# A nanobody against a heavy-metal-associated domain

The target was a heavy-metal-associated domain-containing protein from *Streptomyces*.

Target sequence: MSSCCTPDGSCHTGQAPENTTSTAVSDGHTTVYKVNGVGSAHCQGVVAKAVGGLDDVIGVEVEIGTGLVTVTTGGAPDDGLIAETVDEAGYEFAGRA

Starting nanobody sequence: QVQLQESGGGLVQAGGSLRLSCAASGGIDNIYNMAWFRQAPGKAREFAAGIEVYTGRLDYEDSVKGRFTISRDNAKNTMYLQMNSLKPEDTAVYYCAALVAYPTPNPDTLRFQYYWGKGTQVTVSS

Computed backbone of the complex, before any changes:
Amino acid sequence: MSSCCTPDGSCHTGQAPENTTSTAVSDGHTTVYKVNGVGSAHCQGVVAKAVGGLDDVIGVEVEIGTGLVTVTTGGAPDDGLIAETVDEAGYEFAGRA
Amino acid sequence: QVQLQESGGGLVQAGGSLRLSCAASGGIDNIYNMAWFRQAPGKAREFAAGIEVYTGRLDYEDSVKGRFTISRDNAKNTMYLQMNSLKPEDTAVYYCAALVAYPTPNPDTLRFQYYWGKGTQVTVSS
Repeated sequence: MSSCCTPDGSCHTGQAPENTTSTAVSDGHTTVYKVNGVGSAHCQGVVAKAVGGLDDVIGVEVEIGTGLVTVTTGGAPDDGLIAETVDEAGYEFAGRA
Repeated sequence: QVQLQESGGGLVQAGGSLRLSCAASGGIDNIYNMAWFRQAPGKAREFAAGIEVYTGRLDYEDSVKGRFTISRDNAKNTMYLQMNSLKPEDTAVYYCAALVAYPTPNPDTLRFQYYWGKGTQVTVSS
């Protein structure tokens, strides 16, 4: 309707403004982080295993090269825990993207 | 989507042994890693042991090293956890978990998701 974000910018769809997008992301909060050193499929898997094993994490997308790590959590993400987890896995946590 | 079925939990006296099994079915071709997590009363779920499917690499939490052994039968798609020298502190619900990788439209990006079994209770009495 009148105010709709782009698909890349946390968008809502529909003619009624409100909470339709919260249904589309209702399986959790999605936060994108930057992780340096993700240069191969092996690195991708290691990061995903480490972050995906955290208690509140529902899913993880990991992009090789850019190091973009998209984390879906049930509640508000714990950036500090994710950073520590990434560091312990041997990669440099570079904050939110 | 992958389904996980645990078995082998129960009541055992301290010093005893149990063997947990986790059978994986459905969607199993993309399993990257399988693991056992455990959750003691009042505590967060914690990693106990894991096996990386394509390399066979094993990982253990320090508190279980030397007492627990994880293994996997590839032909049966079943993971095992042999638990020896059990202590009351090992009392927990043990969850089987599988990390599955899915393709995305971007070939450099994979989506990973853990799938969890219902859990099996292990109780170690003194």

All structures and binding outcomes were predicted by computation, not measured.

## The helix face and neighbouring strand

Computed against the starting design, R57K+F112L (numbered sequentially along the chain) was strongly negative for binding. In CDR2, R57 had only grazed target H42, whereas F112 in CDR3 had lain against target Q44, G45, A48 and V62, between helix and strand. The variant could not be placed reliably. Loss of the aromatic ring seemed the likelier cause, although neither replacement was tested alone.

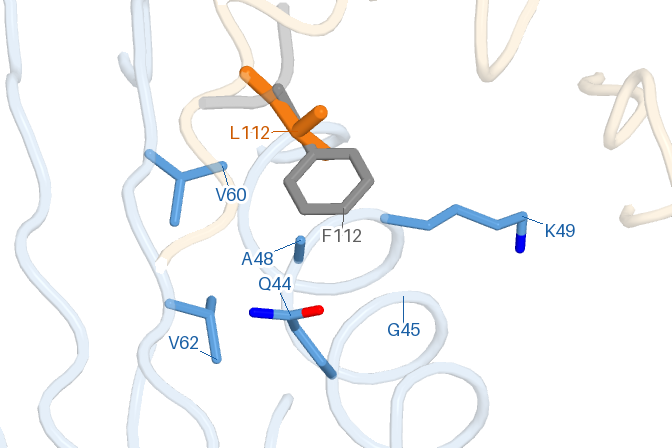
F112L beside target Q44, G45, A48 and V62, with the old side chain gray, the new one orange and target residues blue. Here and below, any dashes link polar atoms that lie close in one sampled model; the description keeps to bonds found in a majority of the models.

L99Q+T109K likely disfavored complex formation, by a wide margin relative to the start. Within CDR3, Q99 kept leucine's contact with target K49 and added a hydrogen bond to the A48 backbone, while K109 touched target E61 as well as E63. These gains did not explain the result, and the starting design remained the best so far.

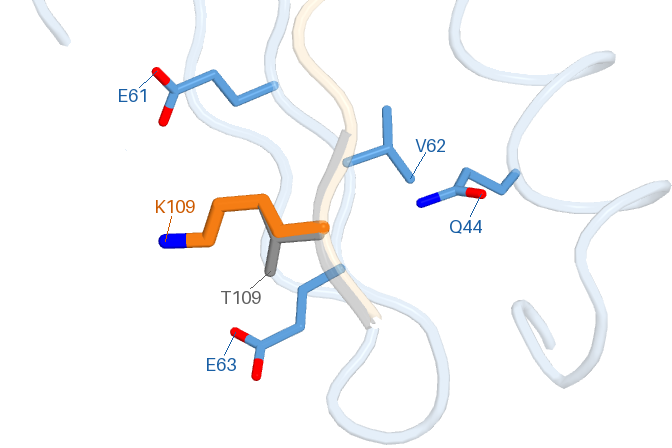
T109K near target E61, V62 and E63.

## CDR3 along the strand edge

With D108G+L110R, predicted affinity rose above that of the start. Position 108 kept its backbone hydrogen bonds to target Q44 and I64. R110, like leucine, rested on target Q44 and paired with the V62 backbone, but it also hydrogen-bonded to Q44. That bond may have helped, as may removing a negative charge near target E63. Both replacements were carried forward.

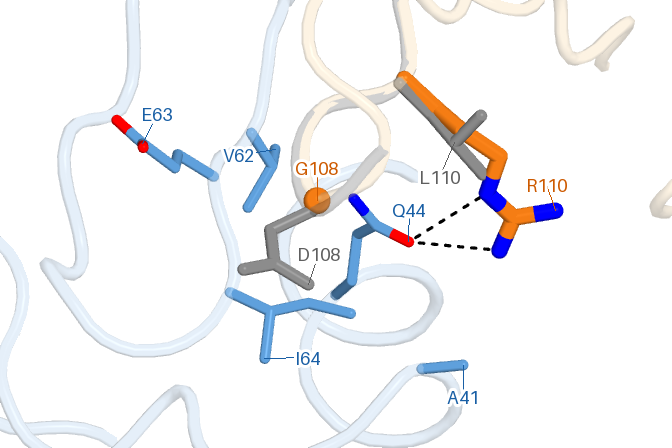
D108G+L110R with target Q44, V62, E63 and I64.

With G108K+R110H, the binder was expected to bind less tightly than the new best design so far. K108 preserved the backbone bonds to target Q44 and I64, and H110 reproduced arginine's contacts, including the hydrogen bond to Q44. Binder T109 even gained contact with target E61. The contacts thus offered no clear reason for the decline, and the pair was dropped.

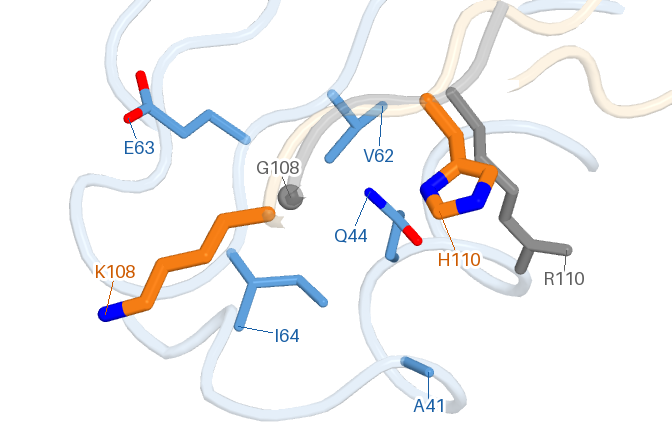
G108K+R110H with target Q44, V62, E63 and I64.

Modelled with the target, the R110Y+R111I variant was seemingly a far weaker binder than the best design so far. R110 had bonded to target Q44 and R111 had leaned on E61, but no dependable arrangement emerged without them. Removing two positive charges beside an acidic strand was a plausible cause.

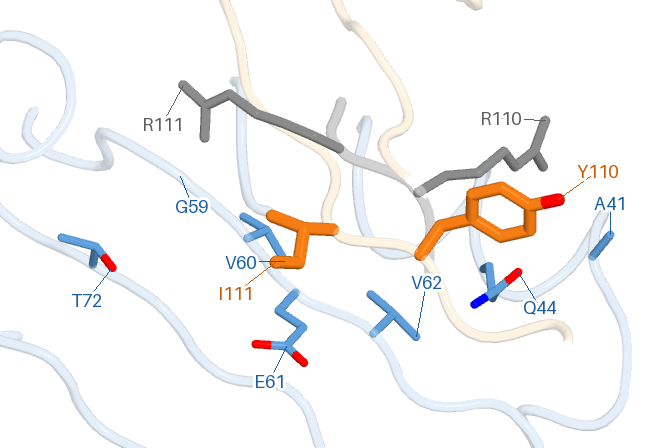
R110Y+R111I near target Q44, V60, E61 and V62.

## CDR3 from helix end to strand

T104I+Y114L was computed to be much worse for binding than the best design so far. T104 had scarcely reached target E61, while Y114 had covered G52 and G53 in the helix. The new complex was too uncertain to interpret. Glycines leave a helix backbone exposed, and a flat ring probably suited that surface better than branched leucine.

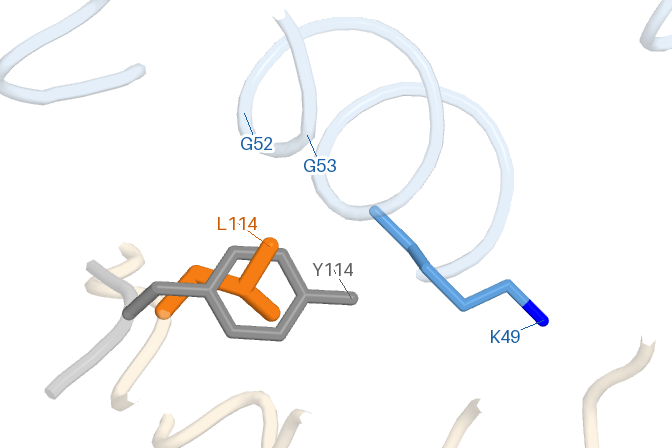
Y114L beside target K49, G52 and G53.

G108L+R111F likely left complex formation about unchanged. L108 retained the backbone bonds and added packing against target I64, F111 spread from target E61 onto G59 and V60, and binder T109 reached E61. The extra contact brought no net predicted benefit, though it suggested that arginine was dispensable at 111 in this setting. The D108G+L110R design remained the best so far.

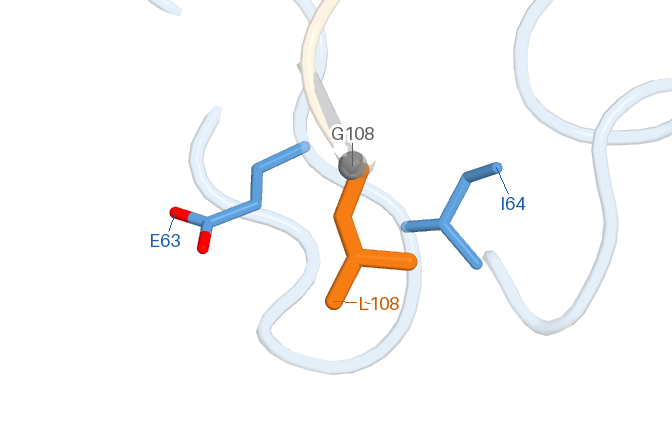
G108L beside target E63 and I64.

For G108A+T109P, predicted affinity fell far below that of the best design so far. G108 had paired with the backbone of target I64 and T109 had rested on E63, but the variant had no trustworthy placement. Proline restricts backbone geometry and lacks an amide hydrogen, so it may have distorted the segment that ran along the target strand.

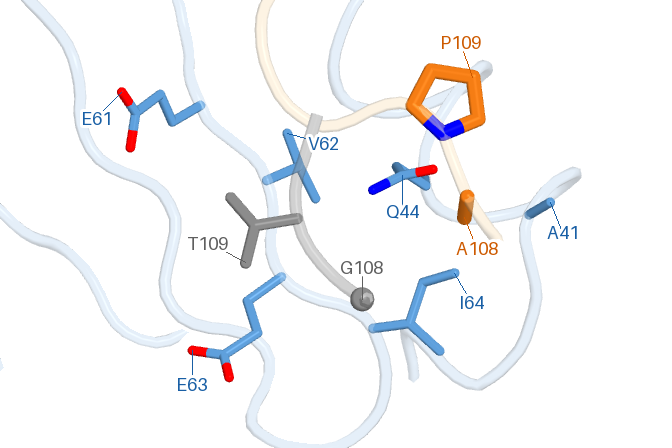
G108A+T109P laid onto the earlier design's pose, near target E61, V62, E63 and I64.

With G108I+R110L, the binder was expected to hold the target less tightly than the best design so far. I108 added packing against target E63 and I64, while L110 kept the backbone pairing with V62 but lost the hydrogen bond to Q44. Leucine's side chain cannot bond to an amide, and the added packing apparently did not compensate.

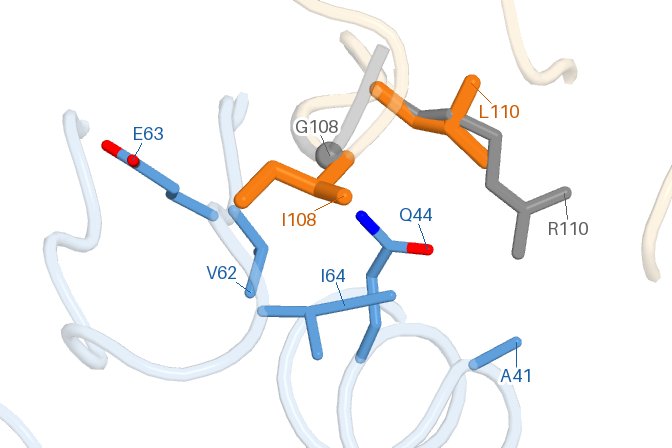
G108I+R110L with target Q44, V62, E63 and I64.

## The helix and its polar side chains

The modelled Y32H+Y114D variant appeared to bind far more weakly than the best design so far. Y32 in CDR1 had lain against target G45 and K49, and Y114 against G52 and G53. No reliable complex was obtained. Shrinking one ring and exchanging the other for a carboxylate, which is costly to bury, probably left the helix poorly covered.

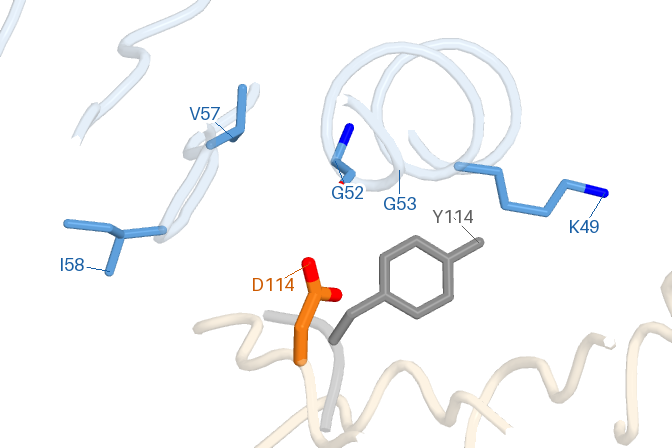
Y114D laid onto the earlier design's pose, near target K49, G52 and G53.

Computed against the best design so far, G108N+R110L was negative for binding. N108 made the same backbone bonds as glycine, while L110 again touched target Q44 without hydrogen-bonding to it. Restoring leucine had now accompanied a decline with two different residues at 108, which pointed to a contribution from R110 without isolating it.

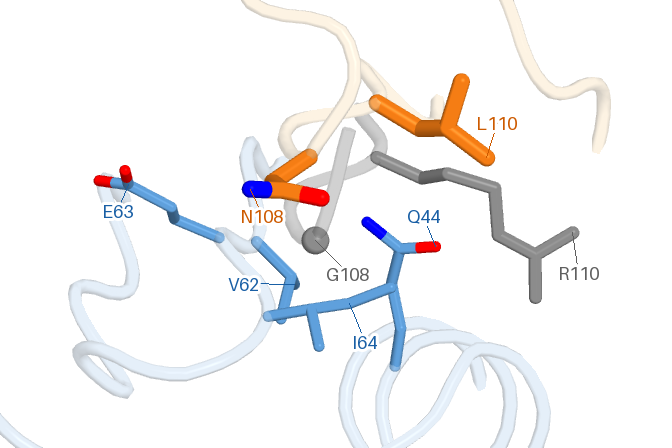
G108N+R110L near target Q44, V62, E63 and I64, with the old binder laid onto the new pose.

R57S+L99A likely made complex formation much less favorable than in the best design so far. R57 had made only glancing contact with target H42, whereas L99 had pressed against K49. The variant's position was unresolved. Alanine may have been too short to reach the hydrocarbon stem of that lysine, although a cost from losing R57 could not be excluded.

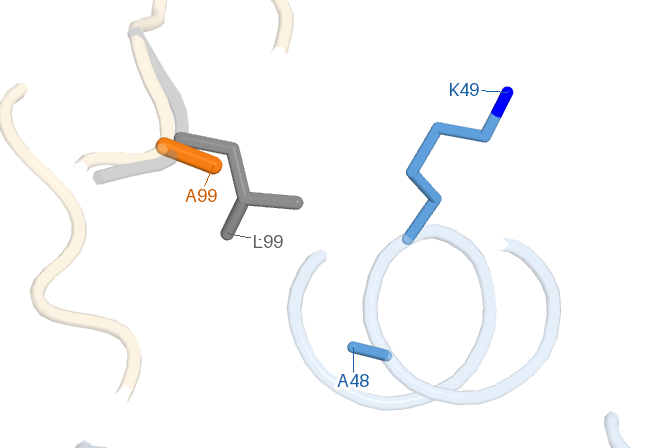
L99A laid onto the earlier design's pose, beside target A48 and K49.

## Where helix and strand meet

In the case of F112I+Y114F, predicted affinity was greatly lowered relative to the best design so far. F112 had sat against target Q44, A48 and V62, and Y114 over G52 and G53, but the variant gave no credible binding geometry. Isoleucine, branched close to the backbone, may have fitted poorly where a ring had lain. The missing tyrosine hydroxyl could also have mattered.

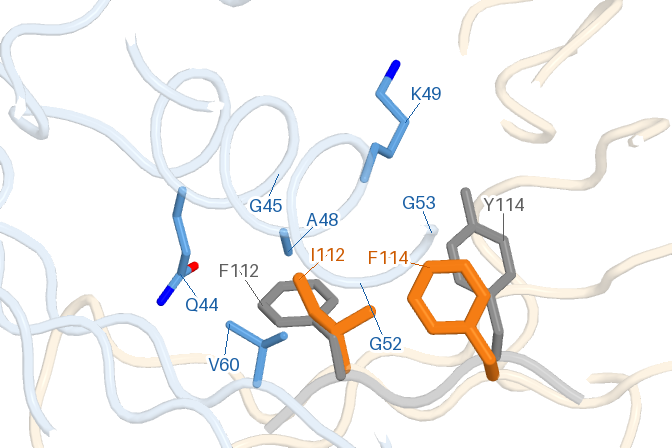
F112I+Y114F laid onto the earlier design's pose, near target Q44, A48, G52 and G53.

With G108S+F112W, binding was expected to be looser than in the best design so far. S108 kept the backbone bonds, and W112 added target G45 and V60 to the surface that phenylalanine had covered. However, binder R110 lost its hydrogen bond to target Q44, suggesting that the larger ring was accommodated at a neighbour's expense.

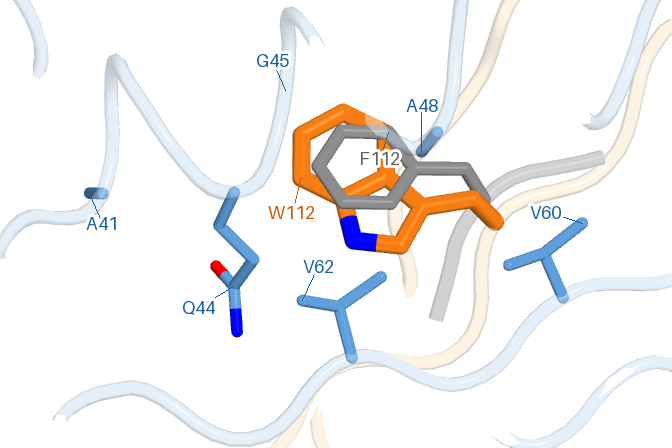
F112W among target Q44, G45, A48, V60 and V62, with the old binder laid onto the new pose.

In the model, G108A+F112V seemed a far weaker binder than the best design so far. G108 and F112 had paired with the backbones of target I64 and V60, respectively, and the variant could not be positioned with any certainty. Valine was probably too small to span target Q44, A48 and V62, in keeping with the other designs that had an aliphatic residue at 112.

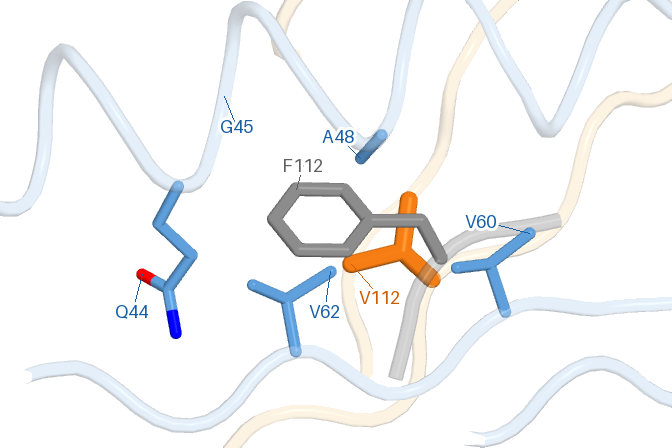
F112V laid onto the earlier design's pose, near target Q44, A48, V60 and V62.

Computed against the best design so far, N33L+T109S was positive for binding, and both replacements were kept. L33 in CDR1 touched target K49, as asparagine had, perhaps matching its hydrocarbon stem better. S109 retained threonine's contact with target E63, added packing against E61, and hydrogen-bonded to E61 and the V62 backbone. Its smaller size may have let the hydroxyl approach the strand more closely.

The binder also shifted, bringing its F47 against target K49 and its T104 against target E61. Target K49 lost its contact with binder Y32 and a salt bridge to binder E52, and the backbone of binder G108 no longer bonded to target Q44. The predicted gain could not be assigned to either replacement alone.

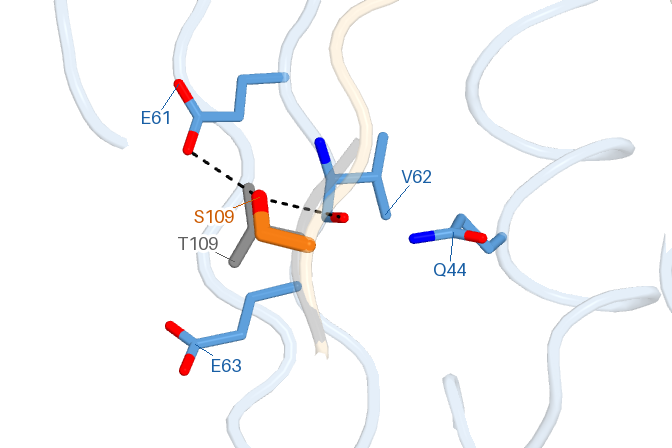
T109S near target E61, V62 and E63, with the old binder laid onto the new pose.

## The whole interface

The best design overall carried N33L+D108G+T109S+L110R. Its interface was modelled with confidence, and it was predicted to bind far better than the start.

Final nanobody sequence: QVQLQESGGGLVQAGGSLRLSCAASGGIDNIYLMAWFRQAPGKAREFAAGIEVYTGRLDYEDSVKGRFTISRDNAKNTMYLQMNSLKPEDTAVYYCAALVAYPTPNPGSRRFQYYWGKGTQVTVSS

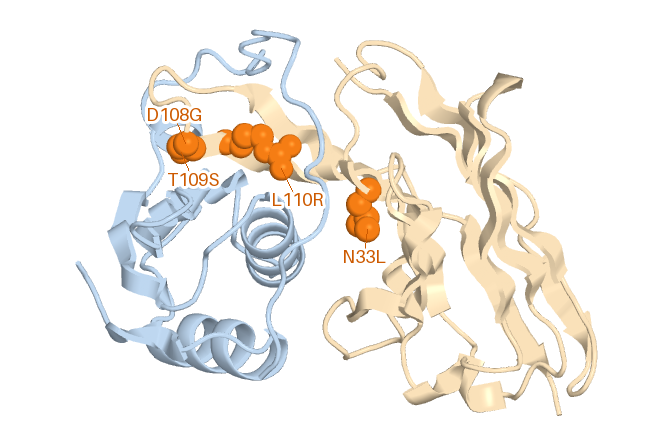
The final complex, with the target pale blue, the binder pale orange and side chains that differ from the start as orange spheres.

Along the strand, the predictions favored a CDR3 whose backbone at 108, 110 and 112 paired with target I64, V62 and V60. The preferred combination had glycine at 108, a small hydroxyl side chain at 109 for target E61, arginine at 110 for target Q44, and phenylalanine at 112 against Q44 and A48. Positions 108 and 111 appeared to allow some latitude, accepting leucine and phenylalanine together.

Along the helix, the favored design placed tyrosines at 32 and 114 over the target's glycines. It surrounded target K49 with nonpolar L33, F47 and L99, while binder D59 met the lysine's charge. Binder R57 hydrogen-bonded to target H42, and framework R45 formed a salt bridge with target D55, although these contacts were not tested separately.

The predictions disfavored designs with aliphatic residues or tryptophan at 112, a replacement for Y114 or R110, glutamine or alanine at 99, or proline or lysine at 109. Because replacements always came in pairs, each of these preferences remained an inference. Added contact alone was a poor guide: the predictions favored intact backbone pairing, with side chains matched in size and polarity to the surface beneath them.